Researcher: Which surface of aspartate 1-decarboxylase does this nanobody cover?

The target sequence is MLMNMLRSLLKSKIHRATVTGGDVNYIGSITIDKKLMDLVDLWSGEEVLVVDNTNGERLVTYAIEGEENSGVIFMNGAAAHKIKKGDSITIIAFAQSETRIKSKVILVGKDNKFVNFLGE

The starting nanobody is QVQLVESGGGLVQPGGSLRLSCVASGFTSRIYRMNWFRQAPGKEREFVAGVIGSEGTTYYADSVKGRFTVSRDDAKNTVYLQMNSLKPEDTGVYYCKRVDLGSLRYLWGQGTQVTVSS

The predicted pose of the binder on its target:
């Protein structure tokens, strides 16, 4: 049996979403419109890297589903200290894989609506 | 026992208004998301409006923006949906859904019928 290298590969990316709110008193996570999660194959509970395009902050949390087609992107818990309403963010998930995978990357626009797939 | 009860539905002419209420009982947490959905005959249940966070951040489906307003009265454990400028396509059963953001468990109400017809 050949030994394969396990790599952390880009799986899911939601590019340039707008943060719609946050509450430091909520349990740590990021609430994401389920339509966007489905488009990029992101599951509730999945670990995400959140990069704030507005202020340069980055943090790790996990995704939970918000209502489909609501446009919600809501920072729950400590993440709300760093990532504020109105900020432009990119939400990224990786997969561990021995083989190449095809990532799903989307651009969102006004009201966090899907615009188009990016690359691959 | 926890429960959600919708009320305020009815028959109204196009252009009219209705105010729906969703009364929650048996819940002790204020860490929740509350949403309104509707279901027209032969269609899937669709998101209408919602509220989240202690400051009451609101969200609306495109089809109801500017016509519907969701609000929350924590003292009465009630979430409202004010529906103005009603159209025949707003007809359906309106449900409230409460999601506890600690456990991620949720509950649906039983629904209230809204009929917009001339």

Modeller: It covers a patch of strands and adjoining loops, with a tyrosine and a glutamate as landmarks. Every structure and binding outcome here is predicted, not measured. Numbering runs sequentially along each chain, not by an antibody scheme.

The target's Y26 meets binder I31, Y32, I52, G53 and L101. Its E67 pairs with binder R33 and K97, hydrogen-bonds to N35 and rests against framework F37 and F47. Each design is compared with the best so far, the reference, which is initially this nanobody.

Researcher: What consequence do Y32I, N35R, I52W and L101I have for binding?

Modeller: Predicted binding becomes weaker, so the reference stays. The nanobody has no reliable placement. Three mutations alter residues around target Y26, and N35R replaces a short hydrogen-bonding partner of target E67. Arginine and tryptophan may crowd the interface, but no single mutation can be blamed.

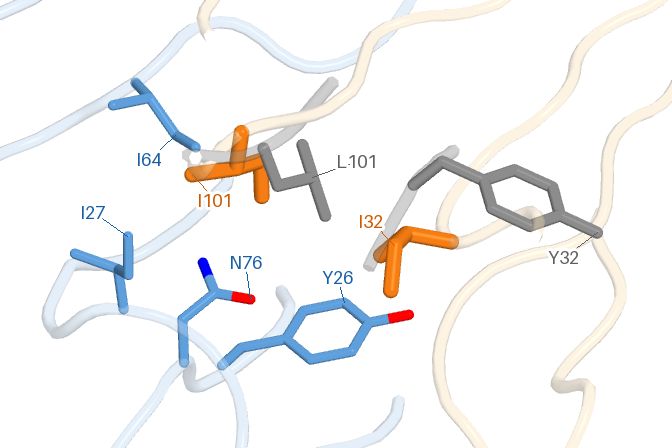
L101I and Y32I are overlaid on the reference pose near target Y26 and I27, with old side chains gray, new ones orange and target residues blue. In every panel, a dashed line is a polar contact in that particular model; the discussion ignores those that don't recur across predictions.

Researcher: Is binding lost with R30K, S54T, L101M and G102P?

Modeller: No, it is predicted to improve, and all four enter the reference. In CDR3, P102 rests against target I27, which glycine only grazed, and M101 reaches target N76 as well as Y26. Binder T54 keeps serine's hydrogen bonds to target D23, adding packing there and a backbone bond to Y26. Neither residue at binder position 30 makes a lasting contact.

Nearby, binder I31 and Y32 swap packing and backbone-bonding roles at target Y26, while binder I52 leaves it. Fuller coverage of this target loop may explain the shared gain.

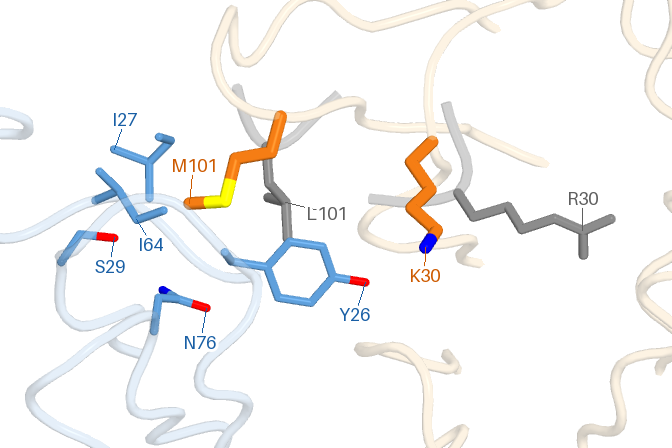
L101M and R30K are shown with target Y26, I27 and N76.

Researcher: What do I31V, N35Y, T54N and P102L do to affinity?

Modeller: They sharply lower predicted affinity, leaving no dependable pose. In the reference, these positions contact target Y26, E67, D23 and I27, respectively. Tyrosine may be too large beside E67, and leucine gives up proline's backbone restraint, but the effects cannot be separated.

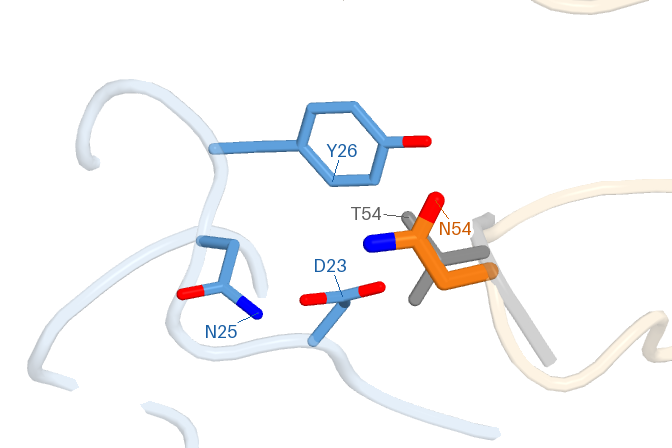
T54N is overlaid on the reference pose beside target D23, N25 and Y26.

Researcher: How does R33Y alone affect binding?

Modeller: Modelled binding becomes much weaker. Binder R33 forms a salt bridge with target E67 and a hydrogen bond to the E65 backbone; with tyrosine, no convincing complex emerges. This reference appears to depend on arginine's charge or reach.

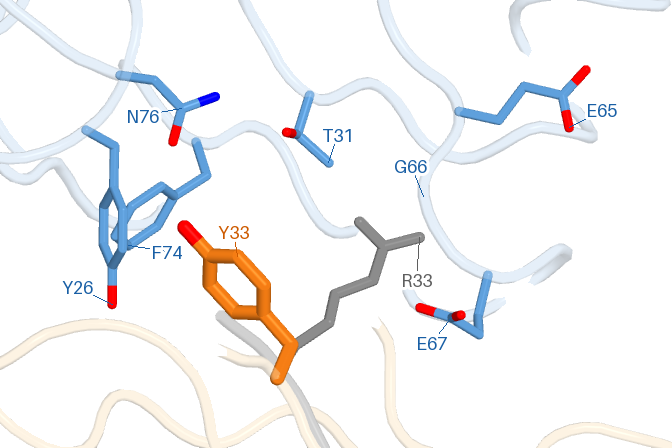
R33Y is laid onto the reference pose near target E65, G66 and E67.

Researcher: Is binding lost with R33A and E55G?

Modeller: Yes, predicted binding declines steeply, and the placement is uncertain. Alanine cannot supply arginine's bonds to target E65 and E67, whereas binder E55 only brushes target D23. That makes R33A the likelier cause, though it is not isolated.

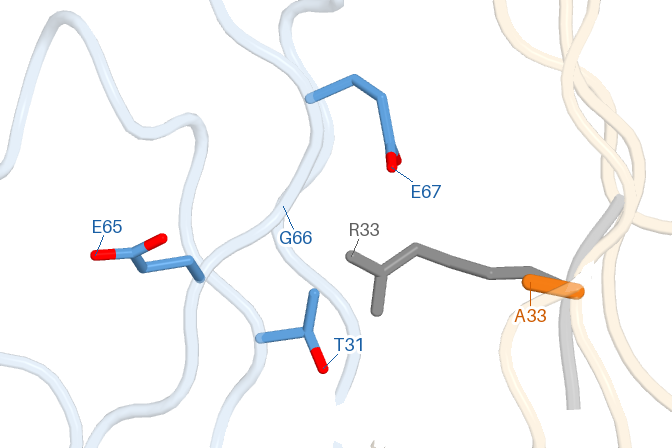
R33A is superimposed on the reference pose by target T31, E65 and E67.

Researcher: What do I31Q and R33Y together do to affinity?

Modeller: They greatly raise predicted affinity, and this becomes the reference. Where I31 made a backbone hydrogen bond to target Y26, Q31 lies against that residue and bonds to the backbone of target N25 and I27. Binder Y33 gives up the salt bridge but keeps a bond to the target's E65 backbone and settles against G66. Binder Y32 loses contacts, while I52, T57 and M101 gain packing on target T31, F74 and I64, respectively.

Since R33Y alone fares badly, I31Q makes the difference when tyrosine is present. Its amide, able to donate and accept hydrogen bonds, plausibly anchors the target loop.

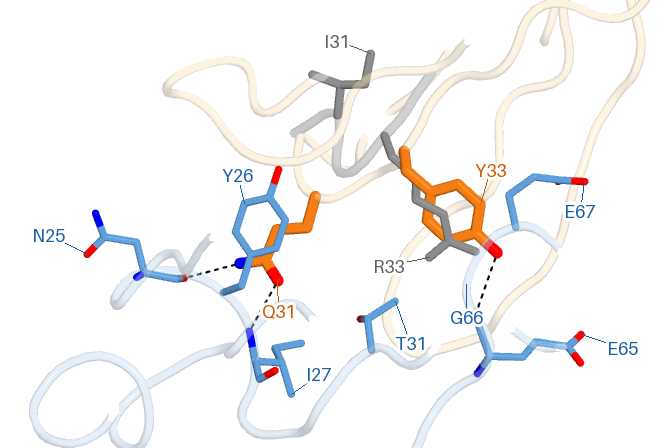
I31Q and R33Y appear with target N25, Y26, I27, E65 and G66.

Researcher: What follows for binding from Y33A, I52E, G53A and T57S?

Modeller: Computed binding becomes far weaker, without a settled pose. The mutations remove the ring on target G66, put a charge where isoleucine meets target T31 and F74, enlarge a glycine bonded to target Y26, and trim a threonine against target T20 and F74. Lost packing and a buried charge could both contribute.

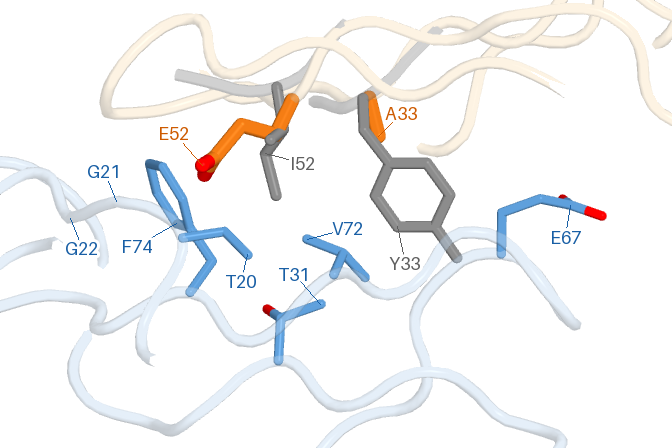
I52E and Y33A are overlaid on the reference pose near target T31, E67, V72 and F74.

Researcher: Is binding lost with V99T?

Modeller: No, it is preserved in the prediction, and the reference keeps valine. Neither of these similarly shaped residues contacts the target consistently, which may explain the tolerance. Binder Y33 gains packing against target E67 without a meaningful benefit.

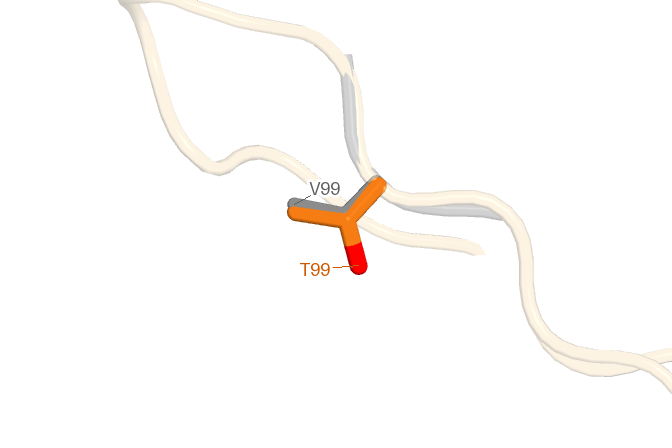
V99T is shown with no target residue close enough to draw.

Researcher: What does E55G alone do to affinity?

Modeller: It raises predicted affinity and joins the reference. The glutamate has no persistent contact, and glycine only skims target K85. Elsewhere, binder Q31, Y33 and I52 gain packing on target I27, E67 and V72, respectively. Hydrogen bonds from binder Q31 to target N25 and from binder T54 to target D23 go, as does binder F47's contact with target S70. Glycine's flexibility may let CDR2 settle differently, but its own contacts do not explain the gain.

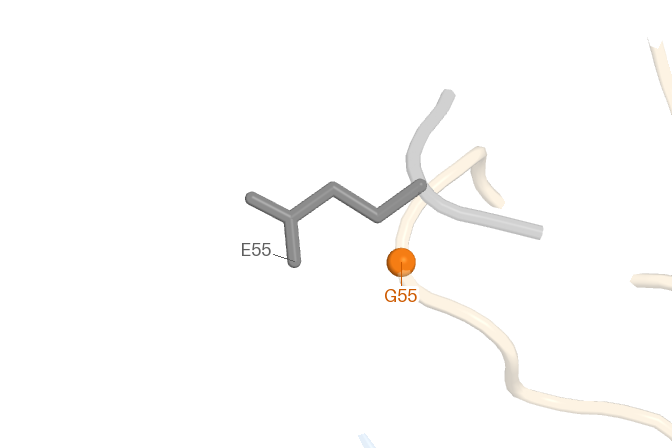
E55G is shown with no target residue within drawing range.

Researcher: What consequence do Q31K and I52V have?

Modeller: Predicted binding becomes much weaker, with no trustworthy placement. Lysine replaces the amide bonded to the target's I27 backbone with a longer, charged side chain. Valine shortens the residue covering target T31, V72 and F74. Either could spoil the fit.

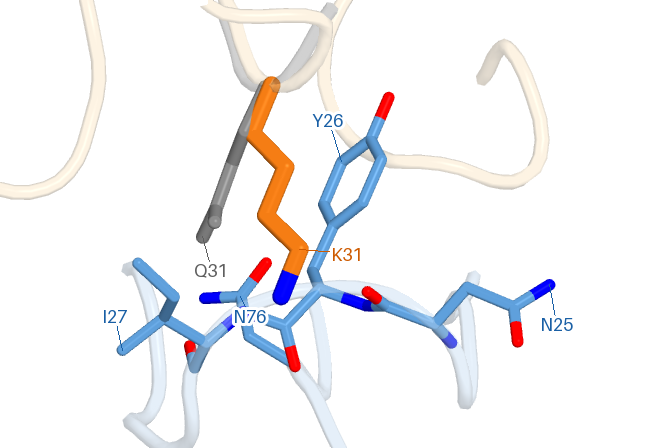
Q31K is laid onto the reference pose beside target N25, Y26 and I27.

Researcher: Is binding lost with Y59M and L104F?

Modeller: Yes, modelled binding falls sharply, and the nanobody adopts a different pose. In the reference, binder Y59 covers target E67, S70 and V72, and binder L104 meets target I64 and E65. Now M59 lies against target K104 and F117, and F104 against target R16 and L107. These contacts suggest a displaced binder that no longer fits its original site.

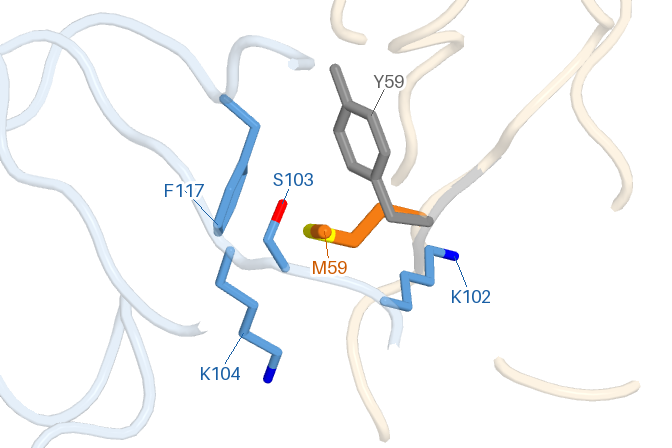
Y59M is shown near target K104 and F117, with the old binder laid onto the new pose.

Researcher: What does T54I do to affinity?

Modeller: It lowers predicted affinity substantially. Binder T54 now only grazes target Y26, and isoleucine makes similarly faint contact with D23 and Y26. Binder Y33 loses its packing on target E67. A hydroxyl may suit this polar edge better, but the contacts hardly explain so large a drop.

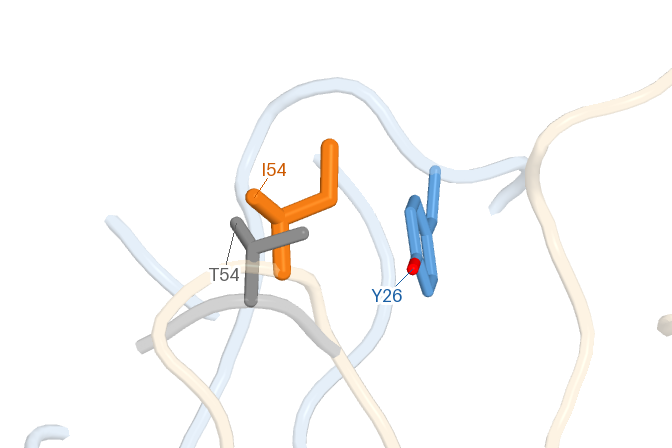
T54I appears beside target Y26.

Researcher: How do K30L, Q31W, T57I and L104N affect binding?

Modeller: Binding is expected to become far weaker, and no clear pose emerges. Binder Q31 and T57 lose the polar groups that bond to the target backbone at I27 and T20, while asparagine puts a polar group where leucine meets target I64. Binder K30 has a backbone bond to target Y26, so its side chain's role is less clear. The blame cannot be divided.

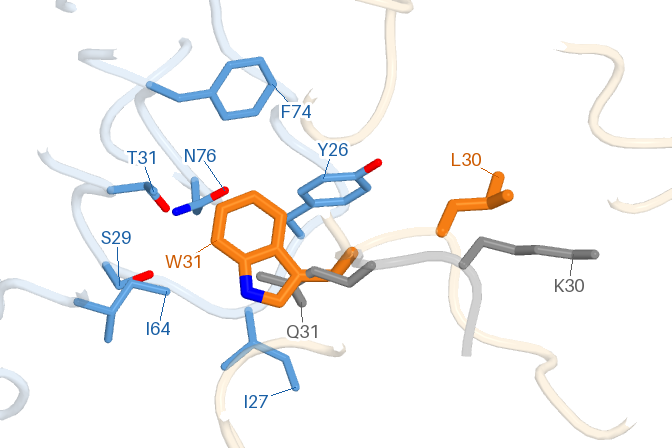
Q31W and K30L are overlaid on the reference pose near target Y26, I27 and N76.

Researcher: Is binding lost with S29A and Y33Q?

Modeller: Yes, predicted binding declines greatly, and the complex is poorly defined. Binder S29 has no regular target partner, so suspicion falls on Y33Q, without proof. Glutamine might still bond to the target's E65 backbone, but it lacks the flat ring that covers G66 and E67.

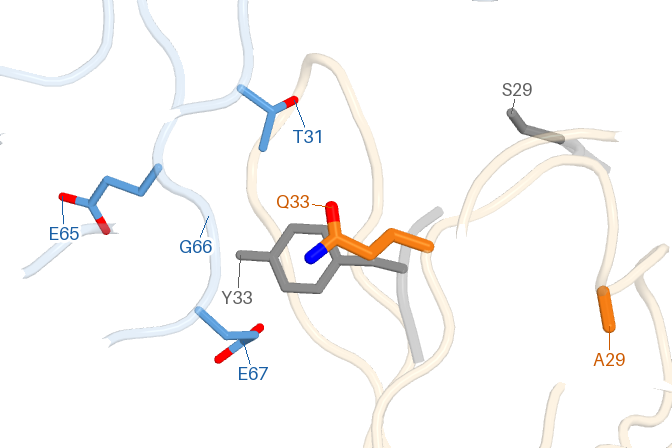
Y33Q and S29A are shown with target T31, E65, G66 and E67.

Researcher: What does Y59V do to affinity?

Modeller: It lowers computed affinity sharply, leaving no reliable pose. Binder Y59 spans target E67, S70 and V72, and a short, branched valine probably cannot reach across that surface.

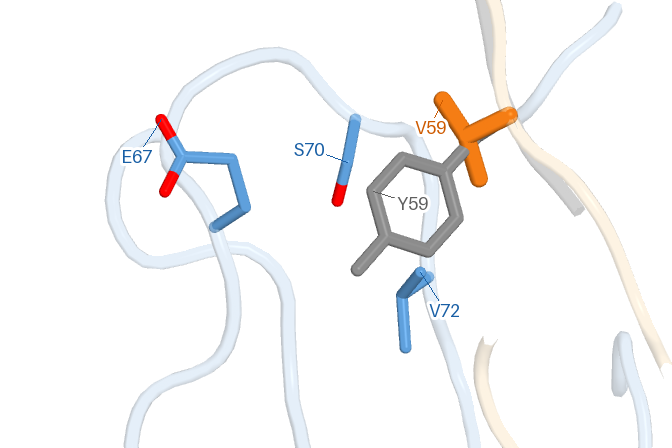
Y59V is superimposed on the reference pose by target E67, S70 and V72.

Researcher: What consequence do Y32W and Y59W have?

Modeller: Predicted binding becomes weaker. Binder W59 keeps tyrosine's contacts with target E67, S70 and V72, and W32, like Y32, only brushes target Y26. Binder G55 gains a backbone bond to target K85, but binder K30 loses its bond to target Y26, and binder F47 and I52 lose packing on target E67 and V72. The larger rings may nudge their neighbours out of place.

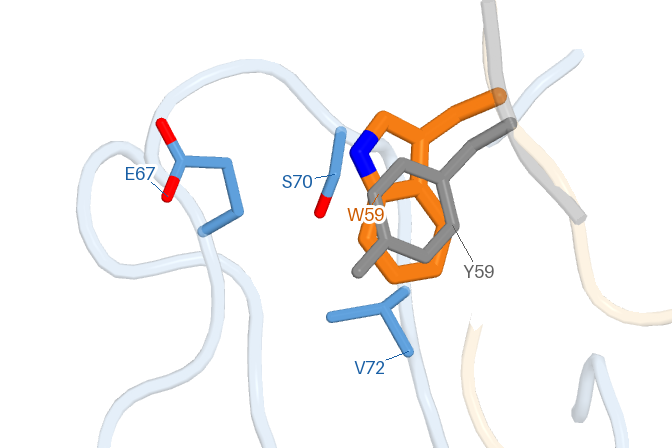
Y59W appears with target E67, S70 and V72.

Researcher: Is binding lost with P102I and L104I?

Modeller: Yes, modelled binding declines a great deal. Binder I102 still meets target I27, but I104 abandons leucine's contacts with target I64 and E65 and merely skims S44. Binder T57, Y59 and M101 also lose contacts. A salt bridge from binder K97 to target E67 and a backbone bond from binder T54 to target D23 do not compensate. CDR3 may need proline's rigidity, leucine's shape or both.

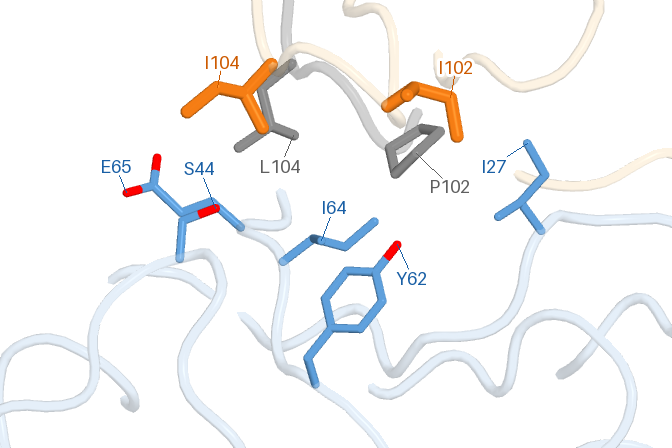
L104I and P102I are shown with target I27, S44, I64 and E65.

Researcher: What do Q31W, N35R, G53Q and M101T do to affinity?

Modeller: They greatly lower predicted affinity, with no credible placement. The amides bonded to target I27 and E67 give way to larger groups, glutamine adds bulk near target Y26 and F74, and threonine lacks methionine's reach across target Y26, T31 and I64. Crowding and lost packing are both plausible.

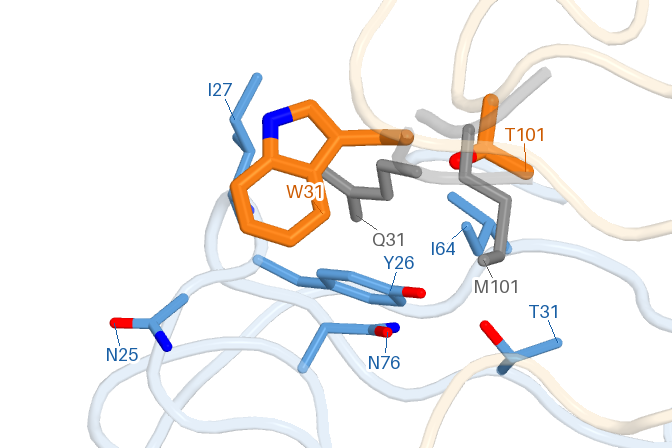
Q31W and M101T are laid onto the reference pose near target Y26, I27, T31 and I64.

Researcher: Which design is best overall?

Modeller: The one carrying R30K, I31Q, R33Y, S54T, E55G, L101M and G102P. It is predicted to bind far better than the start, with a confidently modelled interface.

Its sequence is QVQLVESGGGLVQPGGSLRLSCVASGFTSKQYYMNWFRQAPGKEREFVAGVIGTGGTTYYADSVKGRFTVSRDDAKNTVYLQMNSLKPEDTGVYYCKRVDMPSLRYLWGQGTQVTVSS

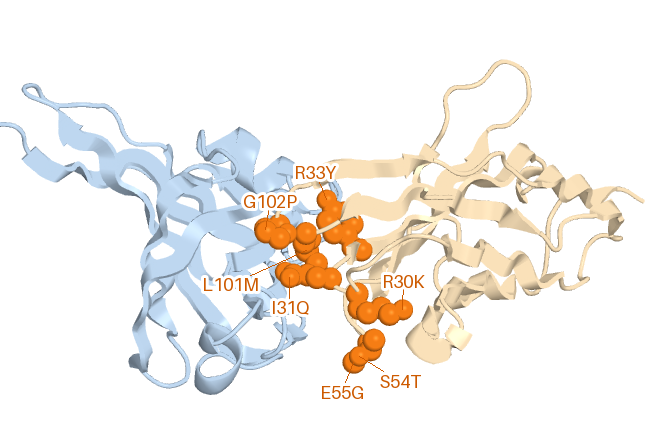
The whole final complex shows the target in pale blue and the binder in pale orange, with side chains that differ from the start as orange spheres.

Researcher: So what does this target want from a binder?

Modeller: The predictions favor hydrogen bonds to its backbone, surrounded by close packing. In CDR1, that means an amide at binder 31 for the target's Y26 and I27 loop, paired with tyrosine at binder 33 over target E65 to E67. That tyrosine is favored only with the glutamine present. Binder N35 supplies a compact polar partner for target E67.

In CDR2, they favor hydrophobic I52 on target T31, V72 and F74, threonine at binder 54 and 57, glycine at 55, and tyrosine at 59 across target E67, S70 and V72. In CDR3, flexible M101, rigid P102 and L104 cover target Y26, I27 and I64. Framework D62 and K65 add salt bridges to target K113 and D111.

The predictions argue against valine at binder 59 and isoleucine at 54. Less directly, because the mutations come in groups, they also disfavor bulky or charged replacements at 31, 35 and 52, removing the ring at 33, and reshaping L104.